# Shaping a nanobody against ribosomal protein uL29

The target is bacterial uL29, a small protein of the large ribosomal subunit. The site is mostly helical, with alanines and larger hydrophobic side chains set among charged and polar ones.

Target sequence: MAELKLKEIRRQLREMSDEDLRKEIAANRAALYDMRRQNALHQLKDTAAIRKARRQIARALTILRERELAREREGKK

Starting nanobody (VHH): QVQLVESGGGLVQAGGSLRLSCAASGIDFSGYSMAWYRQDPGKQRALVARIYGQLFPVYDDSVKGRFTISRDNAKNTVHLQMNSLKPEDTAVYYCNAFHLKSGKEYWGQGTQVTVSS

In silico complex, binder last:
């Protein structure tokens, strides 16, 4: 079984509800905290993991912001 | 009470595949990072793979490209798909649940994986 590619990750994020996106953000923020602690102790084996977590948070926040803006347009006439 | 129950271990020939499963109960599953560790005889447990949220796996270098971790938050399960197995993958595999904010950590009882040459 192959790892998920970036296109599929983006697609799955866009299928998530706002609640599920917030859970994914929280999980990635917790992951960042853990990875930064491991890195400071010279124990982090996957040095790209911090960047991957930051990117995932940014992707999820972008989707939430897009949905918020769309709702604001519908509420303004 | 918390339980982590592993399944799917067994004997397989080199080059073969196995899928490990871990069913969790008694925790708010989505709030935990889930992981698989393995322990060789006479050695300490070593991380094999960890998954933060549904879409963020992290792997030990020795298993990248061969193993895939995934989780199903609706069923409270985590899985390890192990492909292209090698004799050096022989170990007891443990399911682990860790909550970073509280520090709570739980372990399963382990499932044996044996890869014959």
């Amino acid at each position: 079984m192959a790892e998920l590619k970036l296109k599929e990750i983006r697609r799955q994020l866009r299928e998530m509800s706002d609640e599920d996106l917030r859970k994914e953000i929280a999980a990635n923020r917790a992951a960042l905290y853990d990875m930064r602690r491991q890195n400071a102790l010279h124990q982090l084996k996957d040095t790209a993991a911090i960047r991957k977590a930051r990117r995932q948070i940014a992707r999820a926040l972008t989707i939430l912001r897009e949905r918020e803006l769309a709702r604001e347009r519908e509420g303004k006439k | 009470q918390v339980q982590l129950v592993e399944s799917g271990g067994g004997l397989v020939q080199a080059g073969g595949s196995l899928r490990l499963s871990c069913a969790a109960s008694g925790i708010d599953f989505s709030g935990y990072s889930m992981a698989w560790y393995r322990q060789d005889p006479g050695k300490q447990r070593a991380l094999v793979a960890r998954i933060y949220g549904q879409l963020f796996p992290v792997y030990d270098d020795s298993v990248k490209g061969r193993f895939t971790i995934s989780r199903d938050n609706a069923k409270n399960t985590v899985h390890l798909q192990m492909n292209s197995l090698k004799p050096e993958d022989t170990a007891v595999y443990y399911c682990n649940a860790f909550h970073l904010k509280s520090g709570k950590e739980y372990w399963g009882q382990g499932t044996q994986v044996t890869v014959s040459s």

All structures and outcomes here come from computation, and none has been measured. Residues are numbered sequentially along each chain, without an antibody numbering scheme. Each round makes its substitutions in the running best, the nanobody with the most favorable prediction so far.

## Round 1: Y52G/G53L

In the binder's CDR2 loop, Y52 rests against the target's A31 and M35 and hydrogen-bonds to D34, while G53 grazes the target's E24 and A27. What happens if the bulk moves one position along?

Predicted binding is reduced, and the variant cannot be placed reliably. Losing the ring and crowding the glycine's spot are both plausible causes.

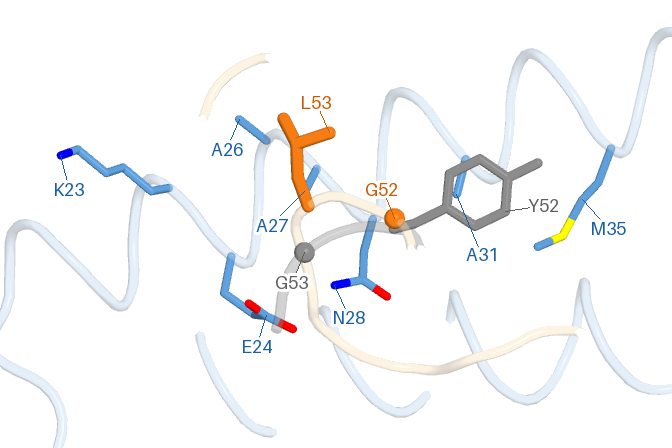
Y52G/G53L is overlaid on the earlier pose near target A27, A31 and M35, with old side chains gray, new ones orange and target residues blue. In every panel, a dashed line is a polar contact in that particular model; the text counts only contacts that most of the models share.

## Round 2: G53H/L55I

The binder's L55, also in CDR2, nestles among target Q12, L13, M16 and E24, and its backbone hydrogen-bonds to E24 and Q56. Can its isomer stand in while tiny G53 becomes histidine?

The pair reduces predicted binding and leaves the pose uncertain. Either new shape might fit poorly so close to the helices.

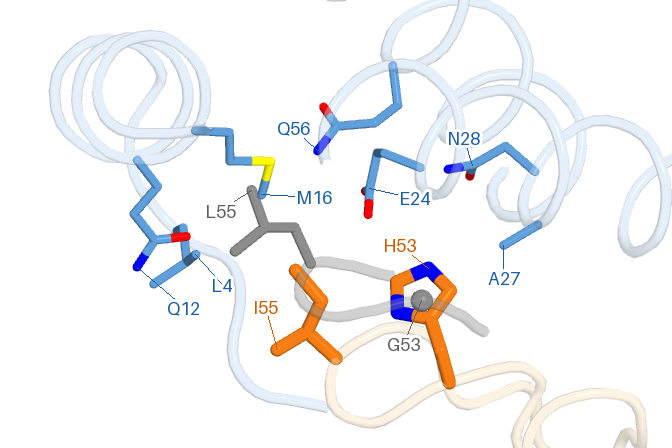
G53H/L55I is shown with target Q12, M16, E24 and N28.

## Round 3: L55H/L100H

While L55 sits at the target's L13/M16 patch, the binder's L100, in CDR3, lies against target A30 and D34. Does histidine suit these two spots?

Predicted binding is reduced, with no dependable pose to inspect. A polar ring may be a poor replacement for leucine at either.

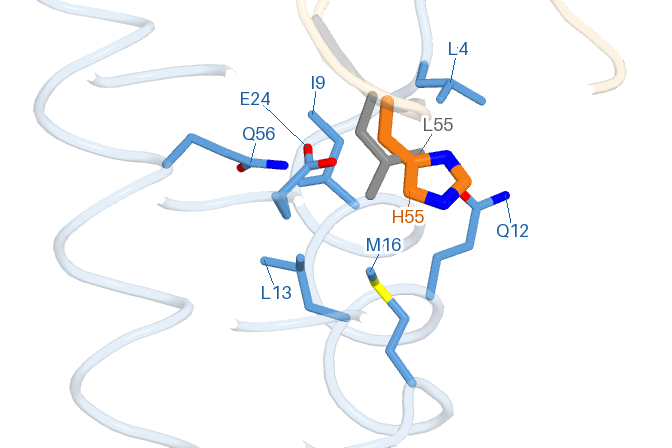
L55H is shown among target Q12, L13, M16 and E24.

## Round 4: F56I/Y59D

In CDR2, F56 spans the target's N28, A31, M35, K52 and A53, whereas Y59 has no lasting contact. How does the loop fare without these two rings?

Predicted binding is reduced, and no clear binding mode emerges. Isoleucine may fit the F56 site badly, or aspartate may unsettle the nanobody itself.

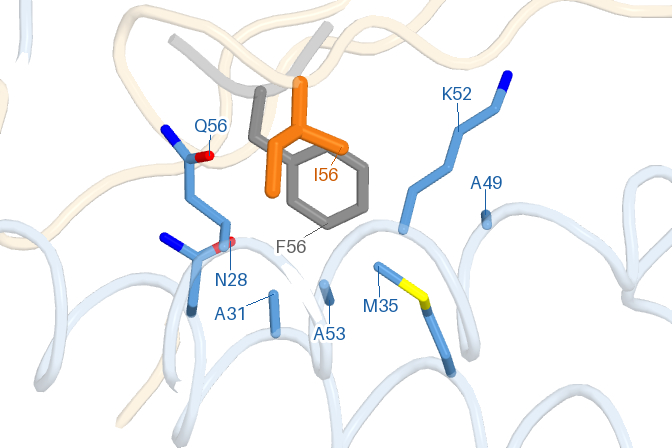
F56I is shown beside target N28, A31, M35 and K52.

## Round 5: Q54R/G103R

The binder's Q54 hydrogen-bonds to target E24 through its backbone, and G103 in CDR3 has no steady partner. What do two arginines bring?

They improve predicted binding, and both enter the running best. R54 keeps the backbone bond. R103 forms a salt bridge with target D34 and lies against target R37, despite their like charges. The new bridge is a likely contributor, though the substitutions are not tested separately.

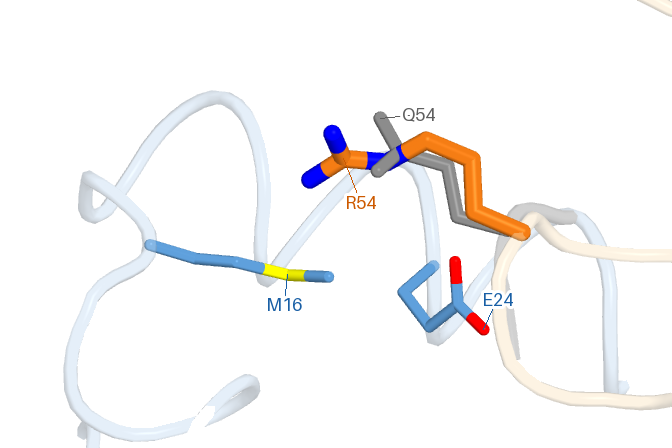
Q54R is shown with target M16 and E24.

## Round 6: F56L/P57M

The binder's F56 now covers target A31, M35, A49, K52 and A53, and its neighbor P57 makes no regular contact. What if they become leucine and methionine?

Predicted binding is improved, so both carry forward. L56 touches target N28, K52 and A53, M57 finds no steady partner, and binder L100 gains target A31. These contacts do not clearly explain the gain, although removing proline might let the loop relax.

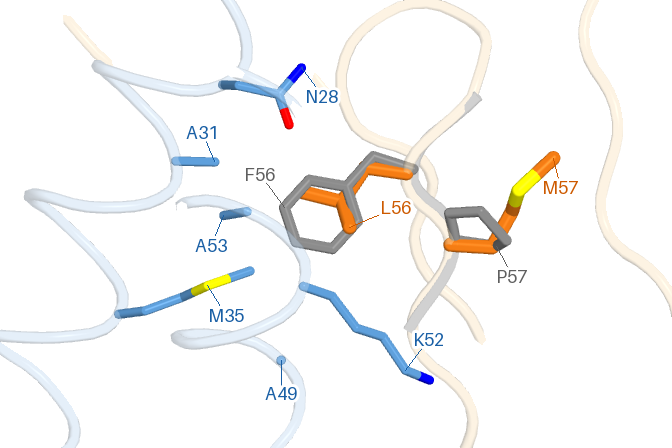
F56L/P57M is shown near target N28, M35, K52 and A53.

## Round 7: G53N/L55I

Binder G53 skims target E24 and A27, while L55 touches target Q12, L13 and M16 and bonds to E24. Is there room for asparagine and isoleucine?

This combination reduces predicted binding. The nanobody shifts, leaving N53 brushing target N28 and I55 against target Q56. Binder positions 54 and 55 both lose their backbone bonds to E24, which suggests the loop has been pushed out of its seat.

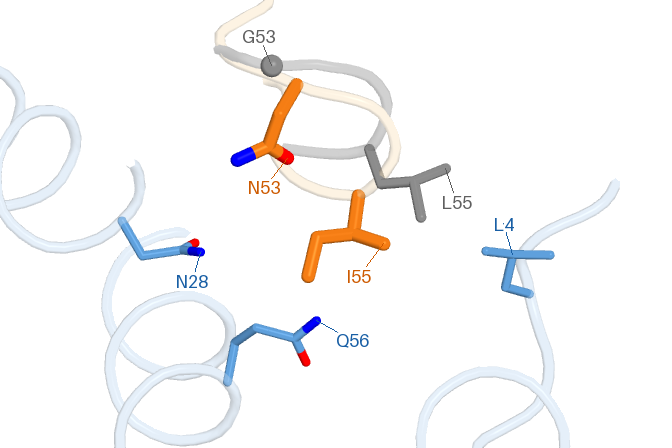
G53N/L55I is shown near target L4, N28 and Q56, with the old binder overlaid on the new pose.

## Round 8: L55N/L100D

Binder L55 occupies the target's L13/M16 patch, and L100 meets target A30, A31 and D34. Can polar residues of similar size do their jobs?

Predicted binding is greatly reduced, and the pose is unresolved. Covering hydrophobic surface with polar groups costs them their water, which may be the problem here.

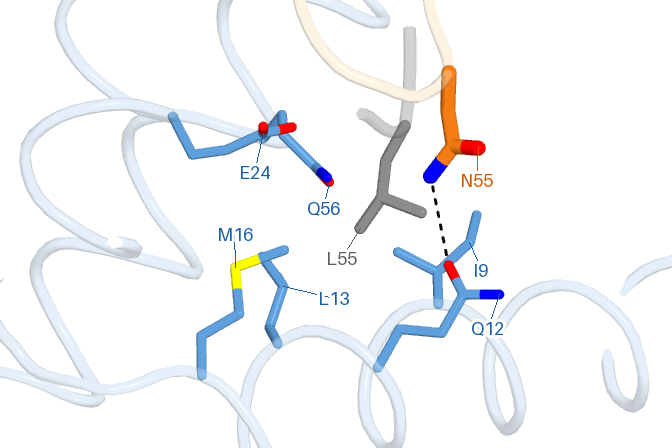
L55N is shown among target I9, L13, M16 and E24.

## Round 9: R54V/L100D

Binder R54 touches target M16, forms a salt bridge with D20 and bonds to E24. What if it becomes valine while L100, beside target A30, A31 and D34, again becomes aspartate?

Predicted binding is essentially unchanged, and the running best stays. V54 retains the backbone bond, and D100 still touches target A30, though near the like-charged D34. Unless opposing effects cancel, both positions seem tolerant, pointing to L55N as the likelier problem in round 8.

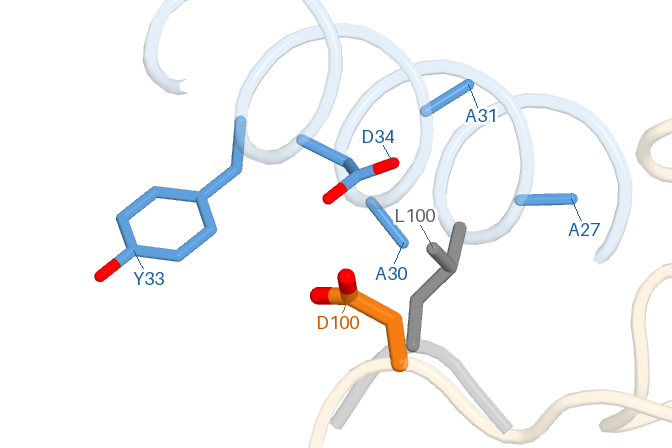
L100D is shown beside target A30, A31 and D34.

## Round 10: R54K/L55Y

Binder R54 and L55 both touch target M16 and hold E24 through their backbones. Will the site take lysine and a larger, aromatic tyrosine?

The result is reduced predicted binding. Both newcomers hydrogen-bond to target Q12, and Y55 also reaches target I9 and K52. However, the E24 backbone bonds and the D20 salt bridge disappear, probably a poor trade.

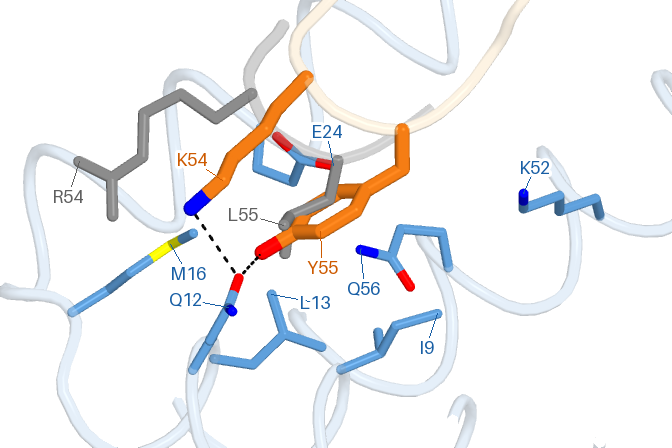
R54K/L55Y is shown with target I9, Q12, M16 and E24.

## Round 11: S30E/H99D

Neither S30 in CDR1 nor H99 in CDR3 touches the target consistently. Does making them acidic matter?

Predicted binding is improved, and both join the running best. E30 sits near the like-charged target D20, D99 has no steady contact, and binder M57 gains a backbone hydrogen bond to target K52. The target's nearby K23 may attract E30, but the cause is unclear.

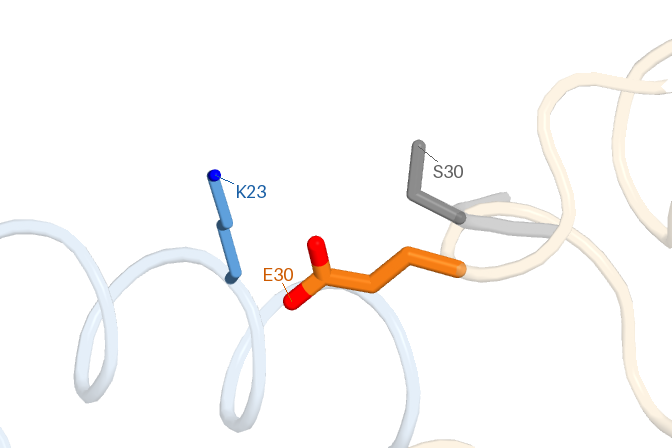
S30E is shown with target K23.

## Round 12: L55Y/R103Y

Binder L55 sits against target Q12, L13 and M16, and R103 pairs with target D34. How do two tyrosines compare?

They sharply reduce predicted binding. In a shifted pose, Y55 spreads to target L4 and I9, while Y103 only brushes target Y33. The salt bridges to D20 and D34 and the backbone bonds to E24 are gone, and broader contact apparently cannot replace them.

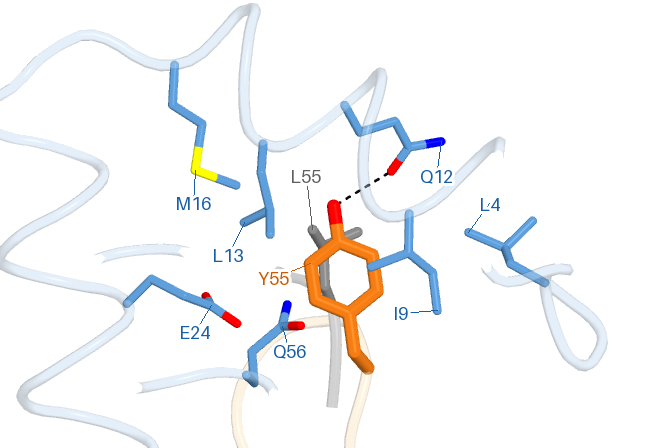
L55Y is shown among target L4, I9, Q12 and M16.

## Round 13: L56N/L100F

Binder L56 lies against target N28, K52 and A53, and L100 against target A30, A31 and D34. What follows from making the first polar and the second aromatic?

Predicted binding is reduced by a wide margin. F100 keeps the same partners, whereas N56 has only a hydrogen bond to target N28. Lost hydrophobic contact at position 56 is the likelier explanation.

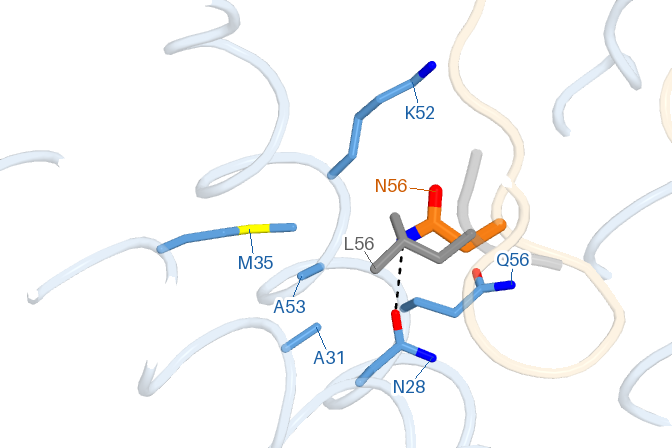
L56N is shown beside target N28, K52 and A53.

## Round 14: L55E/L100Q

The backbone of binder L55 bonds to target E24 and Q56 beside the hydrophobic patch, and L100 covers target A30 and A31. Can glutamate and glutamine serve here?

Predicted binding is strongly reduced, with no trustworthy pose. A negative charge between hydrophobic residues and the target's E24 is probably costly.

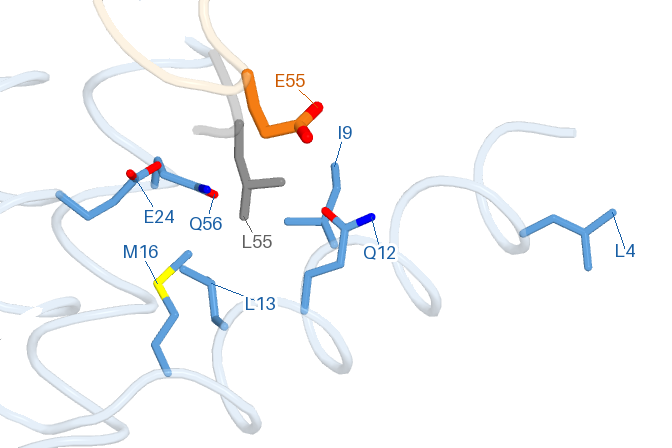
L55E is shown with target L13, M16, E24 and Q56.

## Round 15: L55H/M57Q

Binder L55 contacts target Q12, L13 and M16, while M57 has a backbone bond to target K52. What do histidine and glutamine do in their place?

They greatly reduce predicted binding, and the complex is poorly defined. Glutamine could in principle keep a backbone bond, so suspicion falls mainly on histidine.

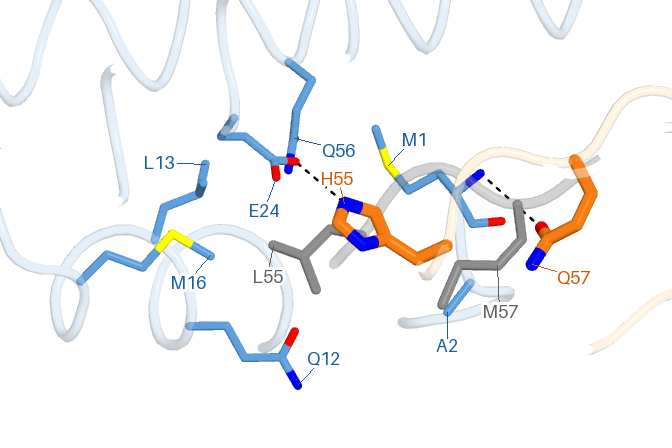
L55H/M57Q is shown near target A2, Q12, L13 and M16.

## Round 16: L55I/Y59G

Binder L55 holds the target's L13/M16 patch, and Y59 lightly touches target D46. How does isoleucine fare alongside a glycine at position 59?

Predicted binding is much reduced. Yet I55 keeps the patch and the E24 bond and adds target I9, so the contacts explain little. Glycine may deprive the loop of support that Y59 provides.

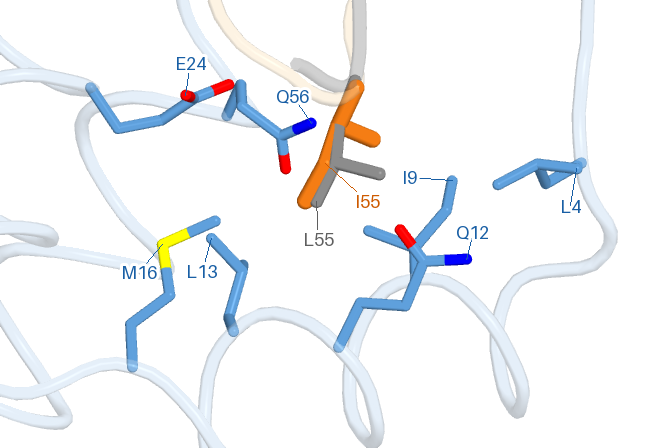
L55I is shown among target I9, L13, M16 and Q56.

## Round 17: L56F/F98V

Binder L56 touches target N28, K52 and A53, while F98 in CDR3 has no persistent contact. What if phenylalanine returns to position 56 and leaves position 98?

Predicted binding is improved, making this the running best. F56 adds target A31, M35 and A49. Binder Y52 trades target M35 for A27, A30 and a hydrogen bond to D34. Fuller packing may help, but round 6 gains with the reverse swap, so the accompanying substitutions probably matter too.

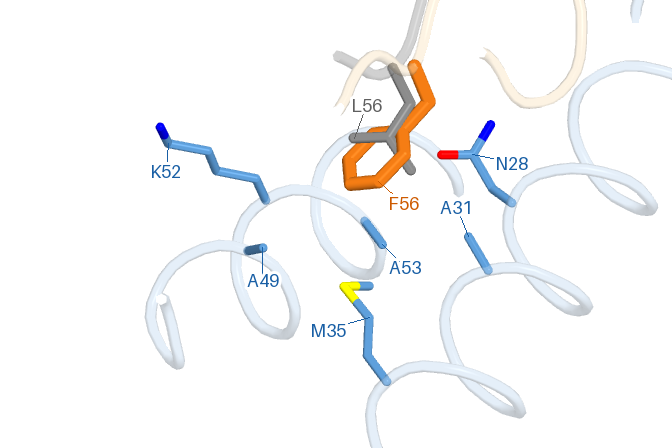
L56F is shown with target A31, M35, A49 and K52.

## Round 18: Y52S/M57V

Binder Y52 now lies along target A27, A30, A31 and D34, and M57 has no stable partner. Can smaller side chains suffice?

Predicted binding is sharply reduced. S52 bonds to the backbone of target A27 and V57 makes a backbone bond to target K52, but the nanobody moves and R103 loses its bridge to target D34. The tyrosine ring probably braces the interface.

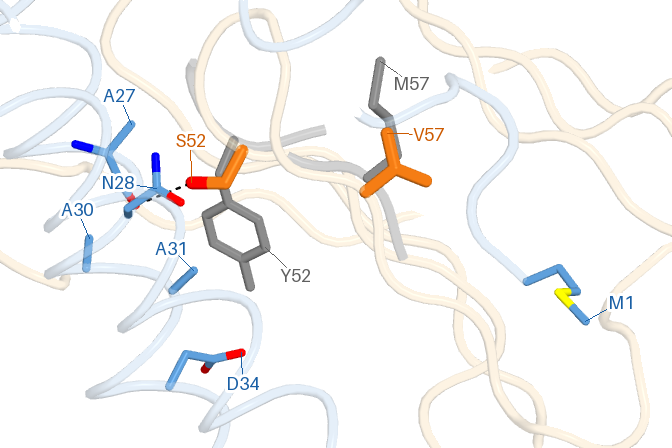
Y52S/M57V is shown near target A27, A30, A31 and D34.

## Round 19: L55I/L100P

Binder L55 meets target Q12, L13, M16 and E24, and L100 rests on target A27 and A30. What comes of pairing isoleucine with proline?

Predicted binding is reduced. I55 keeps leucine's partners and adds target I9 and Q56, while P100 scarcely reaches target A30. Proline may distort CDR3, though isoleucine could share responsibility.

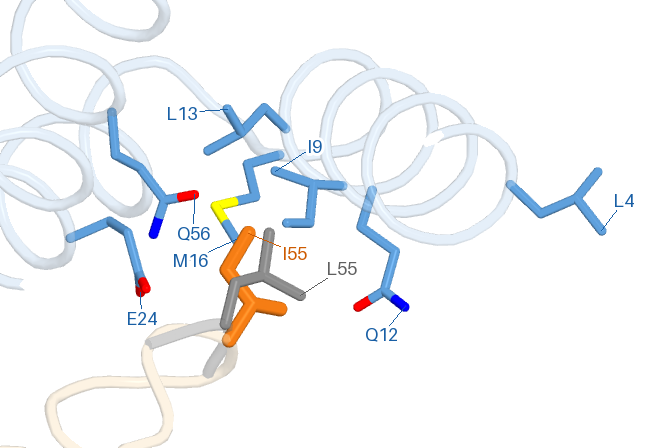
L55I is shown beside target I9, Q12, M16 and E24.

## The final design

The best design overall comes from round 17 and carries S30E/Q54R/P57M/F98V/H99D/G103R. Its predicted binding is greatly improved over the start, and its interface is modelled with confidence.

Final sequence: QVQLVESGGGLVQAGGSLRLSCAASGIDFEGYSMAWYRQDPGKQRALVARIYGRLFMVYDDSVKGRFTISRDNAKNTVHLQMNSLKPEDTAVYYCNAVDLKSRKEYWGQGTQVTVSS

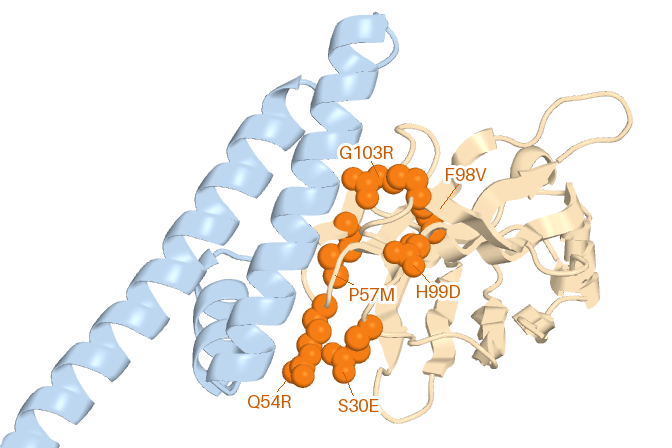
The final complex is shown with the target pale blue, the binder pale orange and side chains that differ from the start as orange spheres.

## What uL29 wants from a binder

The predictions favor a hydrophobic core in CDR2. That means tyrosine at 52, lying along the target helix and bonding to D34, leucine at 55 on the target's L13/M16 patch, and phenylalanine or leucine at 56 against target N28, K52 and A53. Backbone bonds from binder positions 54 and 55 to target E24 appear to seat the loop.

Around this core, they favor complementary charges. Binder E30, R54 and R103 pair with target K23, D20 and D34, respectively, and framework D60 and K64 pair with target K45 and D46. The side chains at binder positions 54 and 100 seem more negotiable than the core.

The predictions disfavor shrinking Y52, enlarging G53, replacing Y59, or placing polar residues at 55 or 56. Every variant that replaces L55, even with isoleucine, has reduced predicted binding. Since substitutions always come in pairs, these preferences are inferences, and keeping that leucine is the most consistently supported.